Q: The target is cytidine deaminase: MDWQPLIKAAHEAIKNSYAPYSHYRVASSILGESGKIYTGVNVENASYGLTVCAERTAIFRAISEGERKFKALFVLADGNNKPVPCGACLQVIKEFANSIPIACGTLGSEEIFLSNLNELLPYPFEFKKG

The starting nanobody, numbered sequentially like the target, is: QLQLVESGGGLVQAGGSLRLSCTASGRAYVMGWFRQGPGKEREFVALITLSGDFQYYADSVKGRFTISRDNAKNTLYLQMNSLKSEDTAVYYCAATNNPYLRLSKLDYWGKGTRVTVSS

Modelled complex:
């Protein structure tokens, strides 16, 4: 699949990141099964445990608009850190996807890290039915 | 040492089509096409991962060019449709096994195949 729309959408979204405490801006774009692209940004809170990551804001927006399955995820971050999704965000993604490609970039860089959900979260928590 | 050999270049009229091939001596995680026109710097054209799940195109070729690969043959393809005079260039096959992809630079390069588009 062509990734340019996902990458462009995240670059447009990242300016809306709310990160006054860490100064670490993150945006994510996610492709729904419908073919629609949804974006999200990190939204920090002074009470650190209330912070929501860009990946989850994108997913929650997409779910609220009727999506139930996803095909691809792109994450874009500002700064020197590589923006691989954390375990919590990966677990949320796993609820709505089997194995999907995940790509990660840094603002102002041509470098893109290429992976997929199974590589990043090989042993997800799953509720087993008895 | 991965070796890449391009083929399929030639002279074609504007509006025409051409298919480039690149045979690799082994498997590569990412393969792609770059081109260098007369008096210009080498520029990215398209790339594709081993699974095909990640494909990326330069804006100038999007909708006209299609990248694909046959992993059983270690062969990369570029289908070029609706060719324009500005597509005239030497086209290079390139590859890397590094998942940290740099769109302007890959690790292995072929010698190139020339495409000339006449108006």

A: Every structure and every effect on binding described here comes from computation, not from experiment.

Q: What happens in the first step, with p.Gln55Asp and p.Arg102Ser in the binder?

A: Gln55 makes backbone hydrogen bonds with target Met1 and Trp3, while Arg102 rests against target Glu111. The pair is predicted to diminish binding. No reliable pose emerges, so contacts cannot explain the loss, and the starting design remains the current lead.

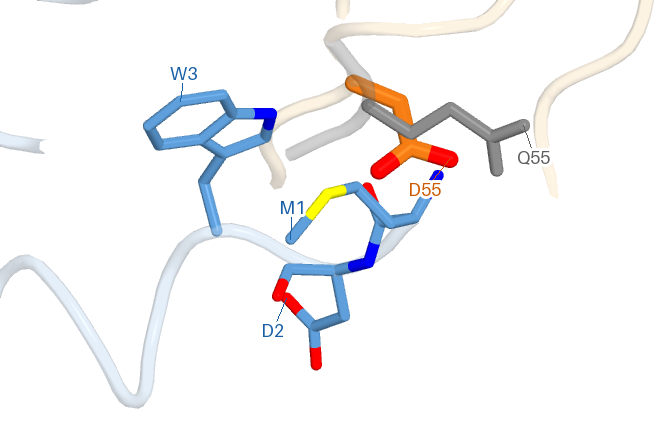
The p.Gln55Asp edit is shown near target Met1, Asp2 and Trp3, with the old side chain gray, the new one orange and target residues blue. Here and below, any dashes link polar atoms that lie close in one sampled model; the text follows the consensus of the predictions, so the two can differ.

Q: How about p.Phe54Val with p.Tyr100Asp?

A: Binder Phe54 nestles among target Trp3, Ala103, Ile112 and Leu114, and Tyr100 lies against target Lys82, Glu111 and Phe113. Computed binding goes down sharply. The variant's placement is uncertain, but removing two aromatic rings probably sacrifices much of the packing.

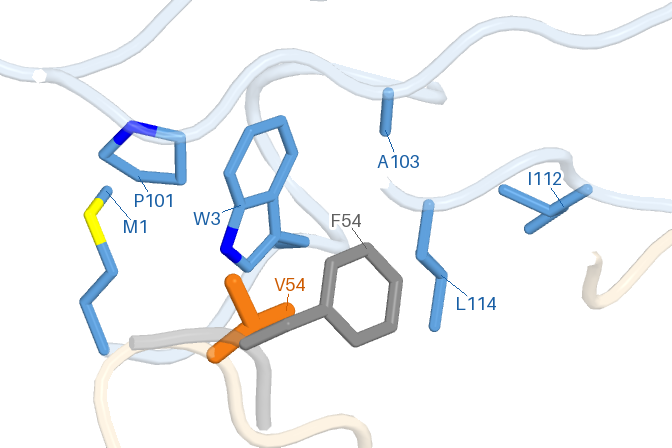
The p.Phe54Val edit is overlaid on the earlier pose, beside target Trp3, Ala103, Ile112 and Leu114.

Q: And p.Tyr29Asp with p.Phe54Ile?

A: Both original rings touch target Leu114, with Phe54 also reaching the hydrophobic residues around it. Predicted binding is much weaker. There is no dependable structure, though a carboxylate and a smaller, branched side chain may suit this greasy patch poorly.

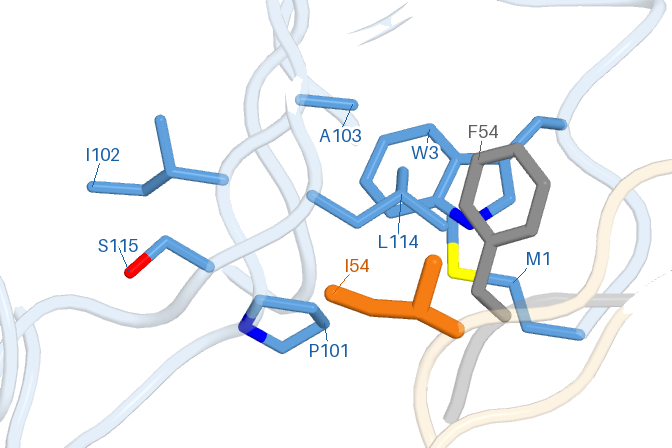
The p.Phe54Ile edit appears with target Trp3, Pro101, Ala103 and Leu114.

Q: What do p.Tyr29Arg and p.Leu101Val do?

A: Binder Tyr29 and Leu101 both contact target Leu114, and Leu101 pairs its backbone with target Ile112. This step is predicted to boost binding greatly and becomes the current lead.

Arg29 hydrogen-bonds to the backbone of target Leu114 and forms a salt bridge with Glu119, on a target helix. Val101 keeps leucine's contacts, and binder Thr49 now meets Leu114. Arginine's long, charged side chain plausibly drives the gain, but neither edit is tested alone.

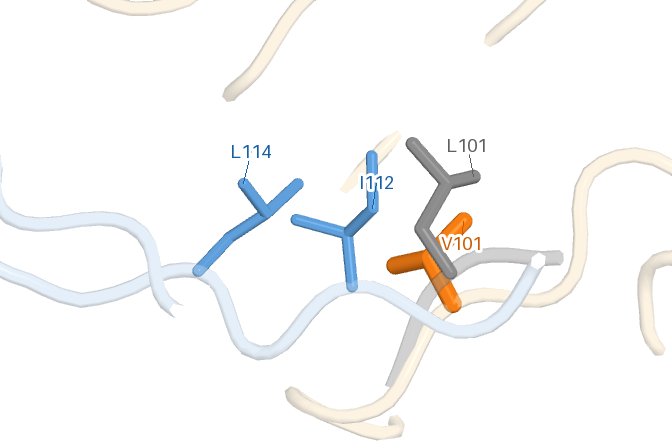
The p.Leu101Val edit is drawn beside target Ile112 and Leu114.

Q: On that background, what about p.Phe54Ile with p.Tyr100Glu?

A: Phe54 occupies the patch around target Trp3, and Tyr100 leans on target Lys82, Glu111 and Phe113. Replacing them is expected to hurt badly. The pose is unresolved, so lost aromatic packing is only a likely cause.

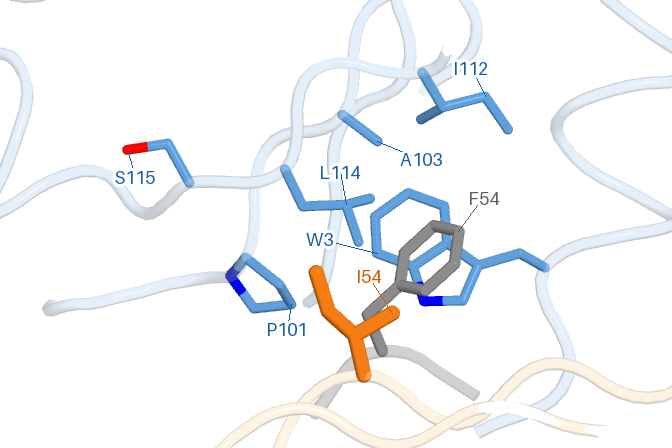
The p.Phe54Ile edit sits among target Trp3, Ala103, Ile112 and Leu114.

Q: What does p.Arg102His do alone?

A: In the current lead, Arg102 lies along target Glu110 and Glu111, forming a salt bridge with the latter. Computed binding is about the same, and the edit is not kept. Histidine only grazes both glutamates, and binder Ser104 loses its backbone hydrogen bond to Glu110. The salt bridge therefore seems dispensable, at least with histidine here.

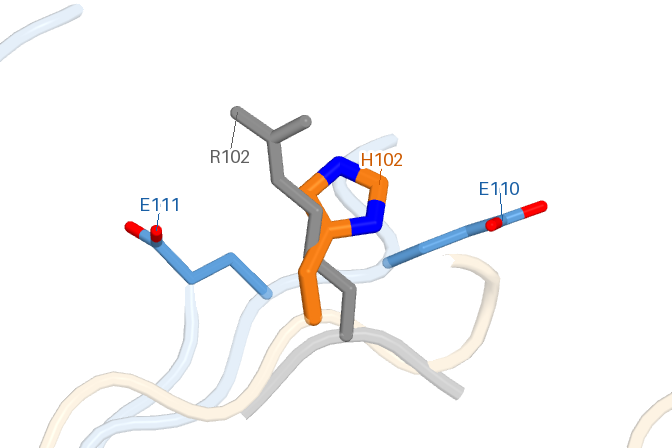
The p.Arg102His edit is shown with target Glu110 and Glu111.

Q: And p.Tyr56Lys?

A: Tyr56 rests on Gln4 and Ile7 in the target's N-terminal helix. Predicted binding is essentially unchanged, so the current lead stays. Lysine just brushes Gln4, and binder Tyr57 and Lys62 lose their contacts with that residue. The ring apparently contributes little overall.

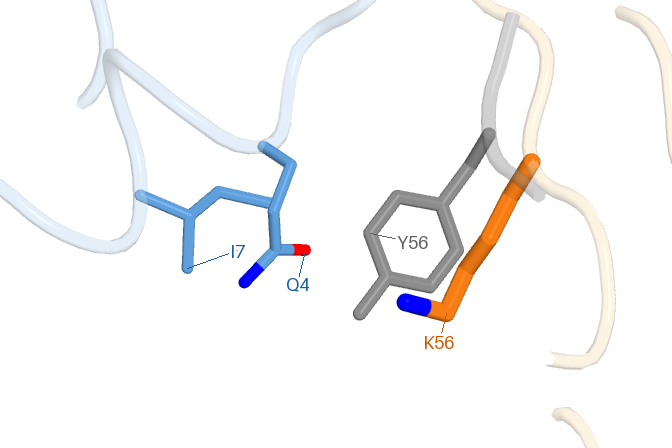
The p.Tyr56Lys edit appears beside target Gln4 and Ile7.

Q: What follows from p.Arg29His with p.Thr49Val?

A: Arg29 bonds to target Glu119 and the Leu114 backbone, while Thr49 touches Leu114. Computed binding goes down steeply. His29 keeps the hydrogen bond and Val49 the packing, but the Glu119 salt bridge disappears, as does the one between binder Arg102 and target Glu111. Shorter and mostly neutral, histidine probably cannot stand in for arginine here, although valine may share the blame.

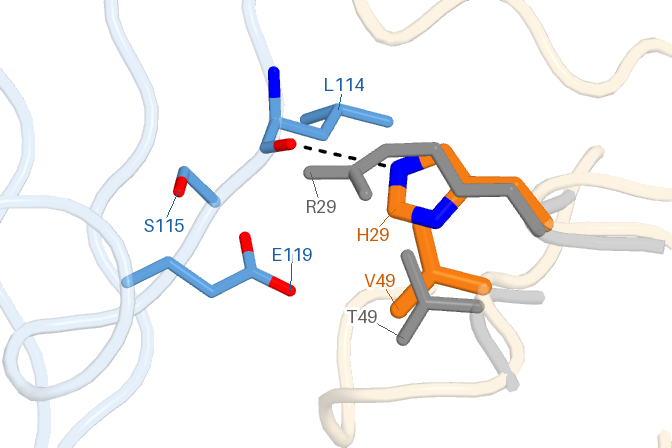
The p.Arg29His and p.Thr49Val edits are drawn with target Leu114, Ser115 and Glu119.

Q: How do p.Gly52Met and p.Phe54Ser fare?

A: Gly52 skims target Met1, and Phe54 contacts its four hydrophobic partners. The pair is predicted to diminish binding greatly. Met52 reaches target Ile100, Pro101 and Asn116, and binder Ser51 hydrogen-bonds to Asn116. However, Ser54 retains only target Trp3, and binder Asp53 lets go of Trp3 and Pro101. The added contacts seemingly cannot make up for the vacated patch and its disturbed surroundings.

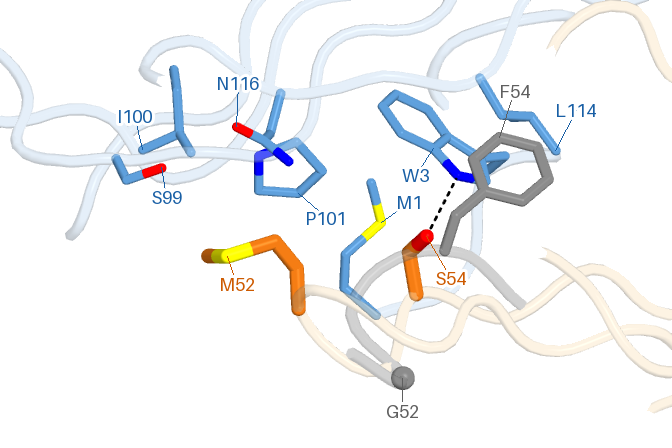
The p.Phe54Ser and p.Gly52Met edits appear with target Trp3, Ile100, Pro101, Leu114 and Asn116.

Q: What about p.Gly52Ser with p.Arg102Ile?

A: Gly52 hardly reaches target Met1, whereas Arg102 engages target Glu110 and Glu111. Predicted binding is far weaker. Without a trustworthy pose the cause stays open: the loop may need glycine's flexibility, or isoleucine may suit the acidic surface poorly.

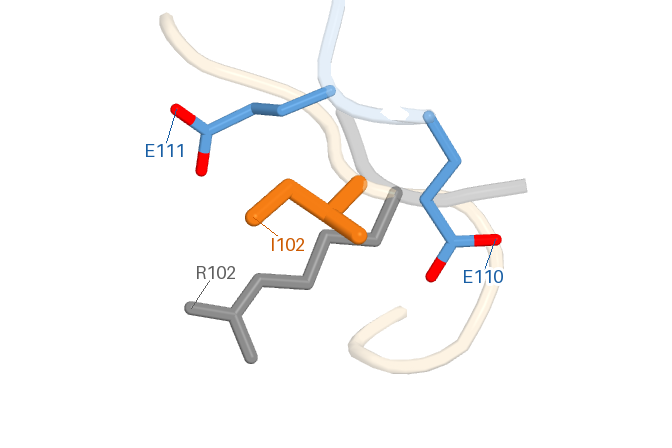
The p.Arg102Ile edit is overlaid on the earlier pose, near target Glu110 and Glu111.

Q: And p.Tyr100Phe with p.Arg102Gly?

A: Tyr100 contacts target Lys82, Glu111 and Phe113, near Arg102 and its salt bridge. This step is expected to hurt considerably. Phe100 keeps Lys82 and Phe113 but trades Glu111 for target Val84 and Cys104, while Gly102 makes only glancing contacts. Binder Leu103 gains target Ile112, but Thr49 leaves target Leu114 and Ser104 loses its backbone bond to target Glu110. The loop appears to settle differently, and either edit could be responsible.

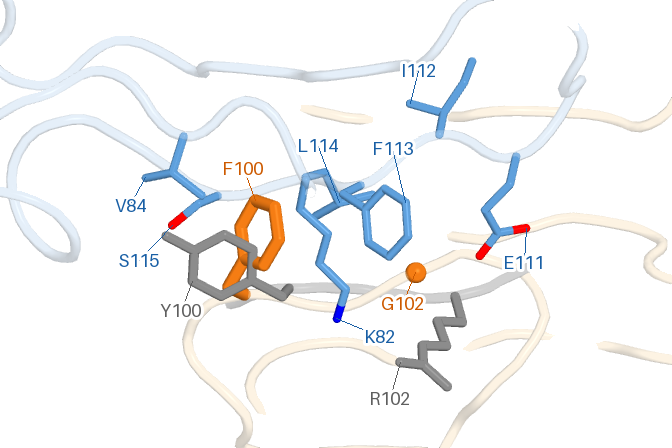
The p.Tyr100Phe and p.Arg102Gly edits are shown near target Lys82, Val84, Glu111 and Phe113, with the old binder overlaid on the new pose.

Q: What does p.Leu47Tyr do?

A: Leu47 has only marginal contact with target Leu114. Computed binding goes down. Tyrosine finds no lasting partner on the target, so the contacts offer little explanation.

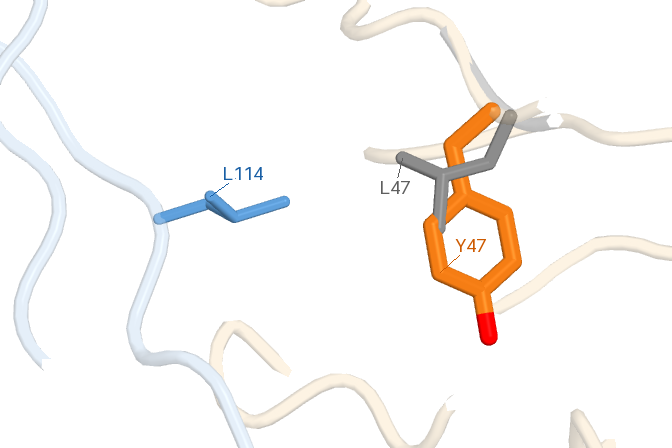
The p.Leu47Tyr edit is drawn with target Leu114.

Q: How about p.Tyr56Leu?

A: Tyr56 still sits against target Gln4 and Ile7. Predicted binding is stronger, making this the current lead. Leucine holds only Gln4, which binder Tyr57 and Lys62 release, while Gln55 gains packing against target Met1. Since lysine makes no difference here, a compact hydrophobic side chain may simply fit better beside the helix.

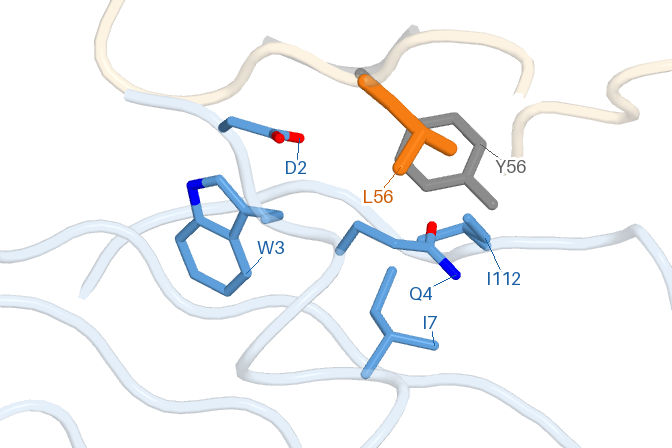
The p.Tyr56Leu edit appears with target Asp2, Trp3, Gln4 and Ile7.

Q: What comes of p.Val30Ala with p.Thr49Asn?

A: Val30 grazes target Leu114, and Thr49 rests against it. The pair is expected to help, and both edits join the current lead. Ala30 remains peripheral and Asn49 has no persistent target contact, so the contacts do not account for the gain.

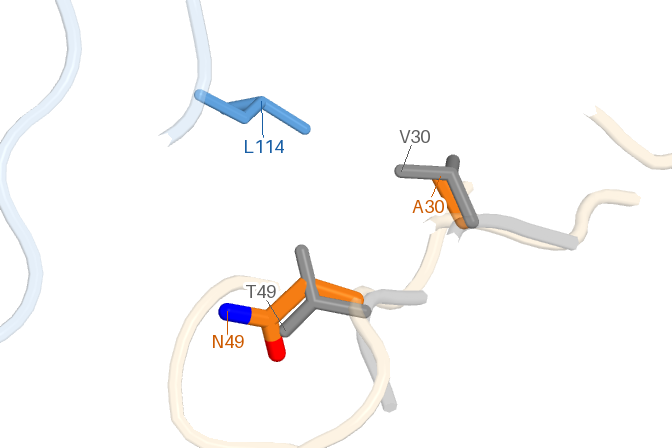
The p.Thr49Asn and p.Val30Ala edits are shown with target Leu114.

Q: And p.Leu50Glu with p.Gln55Thr?

A: Leu50 has no stable target partner, while Gln55 pairs its backbone with target Met1 and Trp3 and also leans on Met1. Computed binding holds about level, and neither edit is carried forward. Glu50 likewise stays unengaged. Thr55 preserves the pairing and adds hydrogen bonds to the backbone of target Met1 and Asp2, which may merely replace bonds to water.

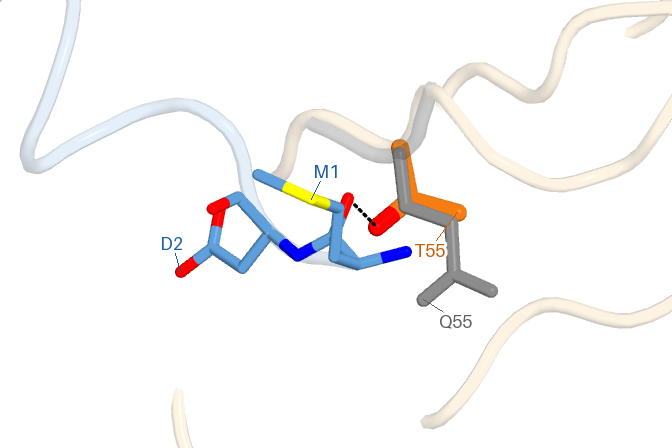
The p.Gln55Thr edit is drawn beside target Met1 and Asp2.

Q: What about p.Gly52Tyr with p.Gln55Phe?

A: Gly52 lightly touches target Met1, and Gln55 holds target Met1 and Trp3. Predicted binding is much weaker. Tyr52 still only skims Met1, while Phe55 keeps the backbone bonds and contacts Met1 and target Asp2, so no lost contact explains it. Every replacement of Gly52 so far accompanies a large predicted loss, suggesting that the loop needs glycine, though each comes with a second edit.

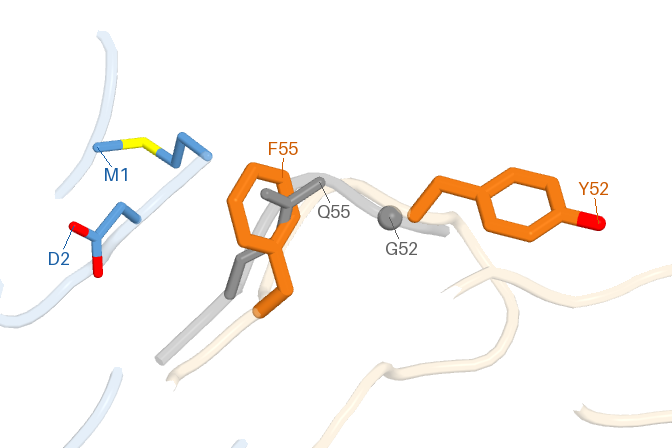
The p.Gln55Phe and p.Gly52Tyr edits appear near target Met1 and Asp2.

Q: How does p.Arg102Tyr fare?

A: Arg102 lies against target Glu110 and pairs its charge with target Glu111. The edit is predicted to diminish binding. Tyrosine touches only Glu111. Binder Leu103 gains a backbone bond with Glu110, but Ser104 loses both its hydrogen bonds there. The tolerated histidine also lacks the salt bridge yet costs only one of those bonds, so disturbing Ser104 may be the difference.

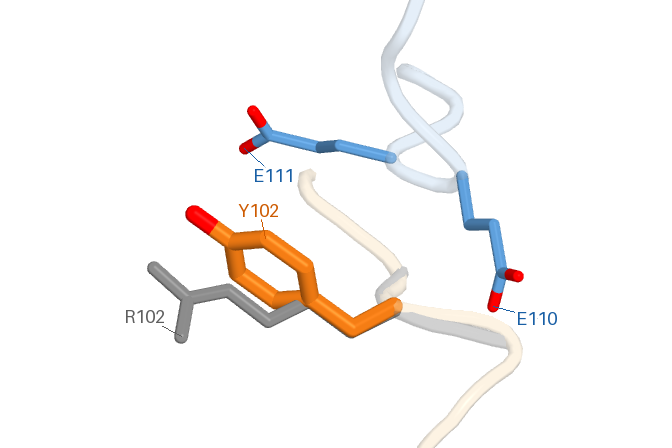
The p.Arg102Tyr edit is shown beside target Glu110 and Glu111.

Q: And p.Tyr100Asp by itself?

A: Tyr100 spreads across target Lys82, Glu111 and Phe113. Computed binding goes down markedly. Asp100 forms a salt bridge with Lys82 and still touches Phe113, and a few contacts appear elsewhere, including a backbone bond from binder Val101 to target Leu114. However, Arg29 loses its bond to Leu114, Phe54 leaves target Ile112, and binder Pro99 leaves Phe113. The ring probably helps seat the wider interface in a way one charge pair cannot.

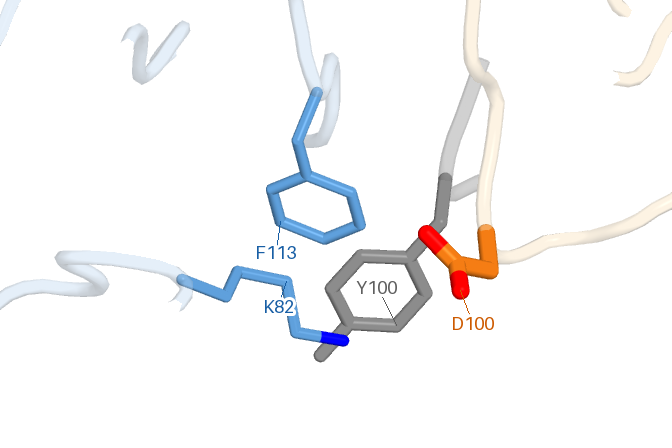
The p.Tyr100Asp edit is drawn near target Lys82 and Phe113, with the old binder overlaid on the new pose.

Q: Which design ranks highest overall?

A: It carries p.Tyr29Arg, p.Val30Ala, p.Thr49Asn, p.Tyr56Leu and p.Leu101Val. Its predicted binding is far stronger than the starting design's, and its interface is modelled with confidence.

Its sequence is: QLQLVESGGGLVQAGGSLRLSCTASGRARAMGWFRQGPGKEREFVALINLSGDFQLYADSVKGRFTISRDNAKNTLYLQMNSLKSEDTAVYYCAATNNPYVRLSKLDYWGKGTRVTVSS

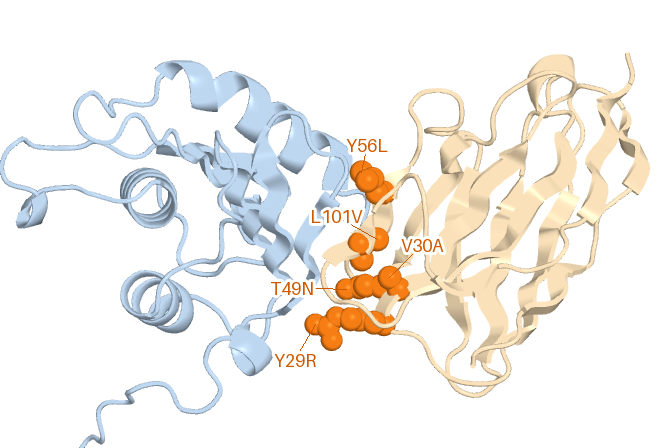
The whole complex shows the target in pale blue and the binder in pale orange, with side chains that differ from the start as orange spheres.

Q: What does this target want from a binder?

A: The predictions favor backbone pairing at two sites: binder Gln55 with target Met1 and Trp3, and binder Pro99 and Val101 with Leu114 and Ile112 on a target strand. Around these, they favor aromatic rings in the binder, with Phe54 in the hydrophobic patch and Tyr100 across target Lys82 and Phe113. They also favor a long, positive Arg29 reaching target Glu119, although the evidence for positions 29 and 54 comes from paired edits.

At the edges, they prefer leucine at binder position 56, Ala30 together with Asn49, and arginine or histidine at 102, with Ser104 bonded to target Glu110. They argue against shrinking Phe54, putting an acid at binder position 100, placing tyrosine at 47 or 102 and, more tentatively, replacing Gly52.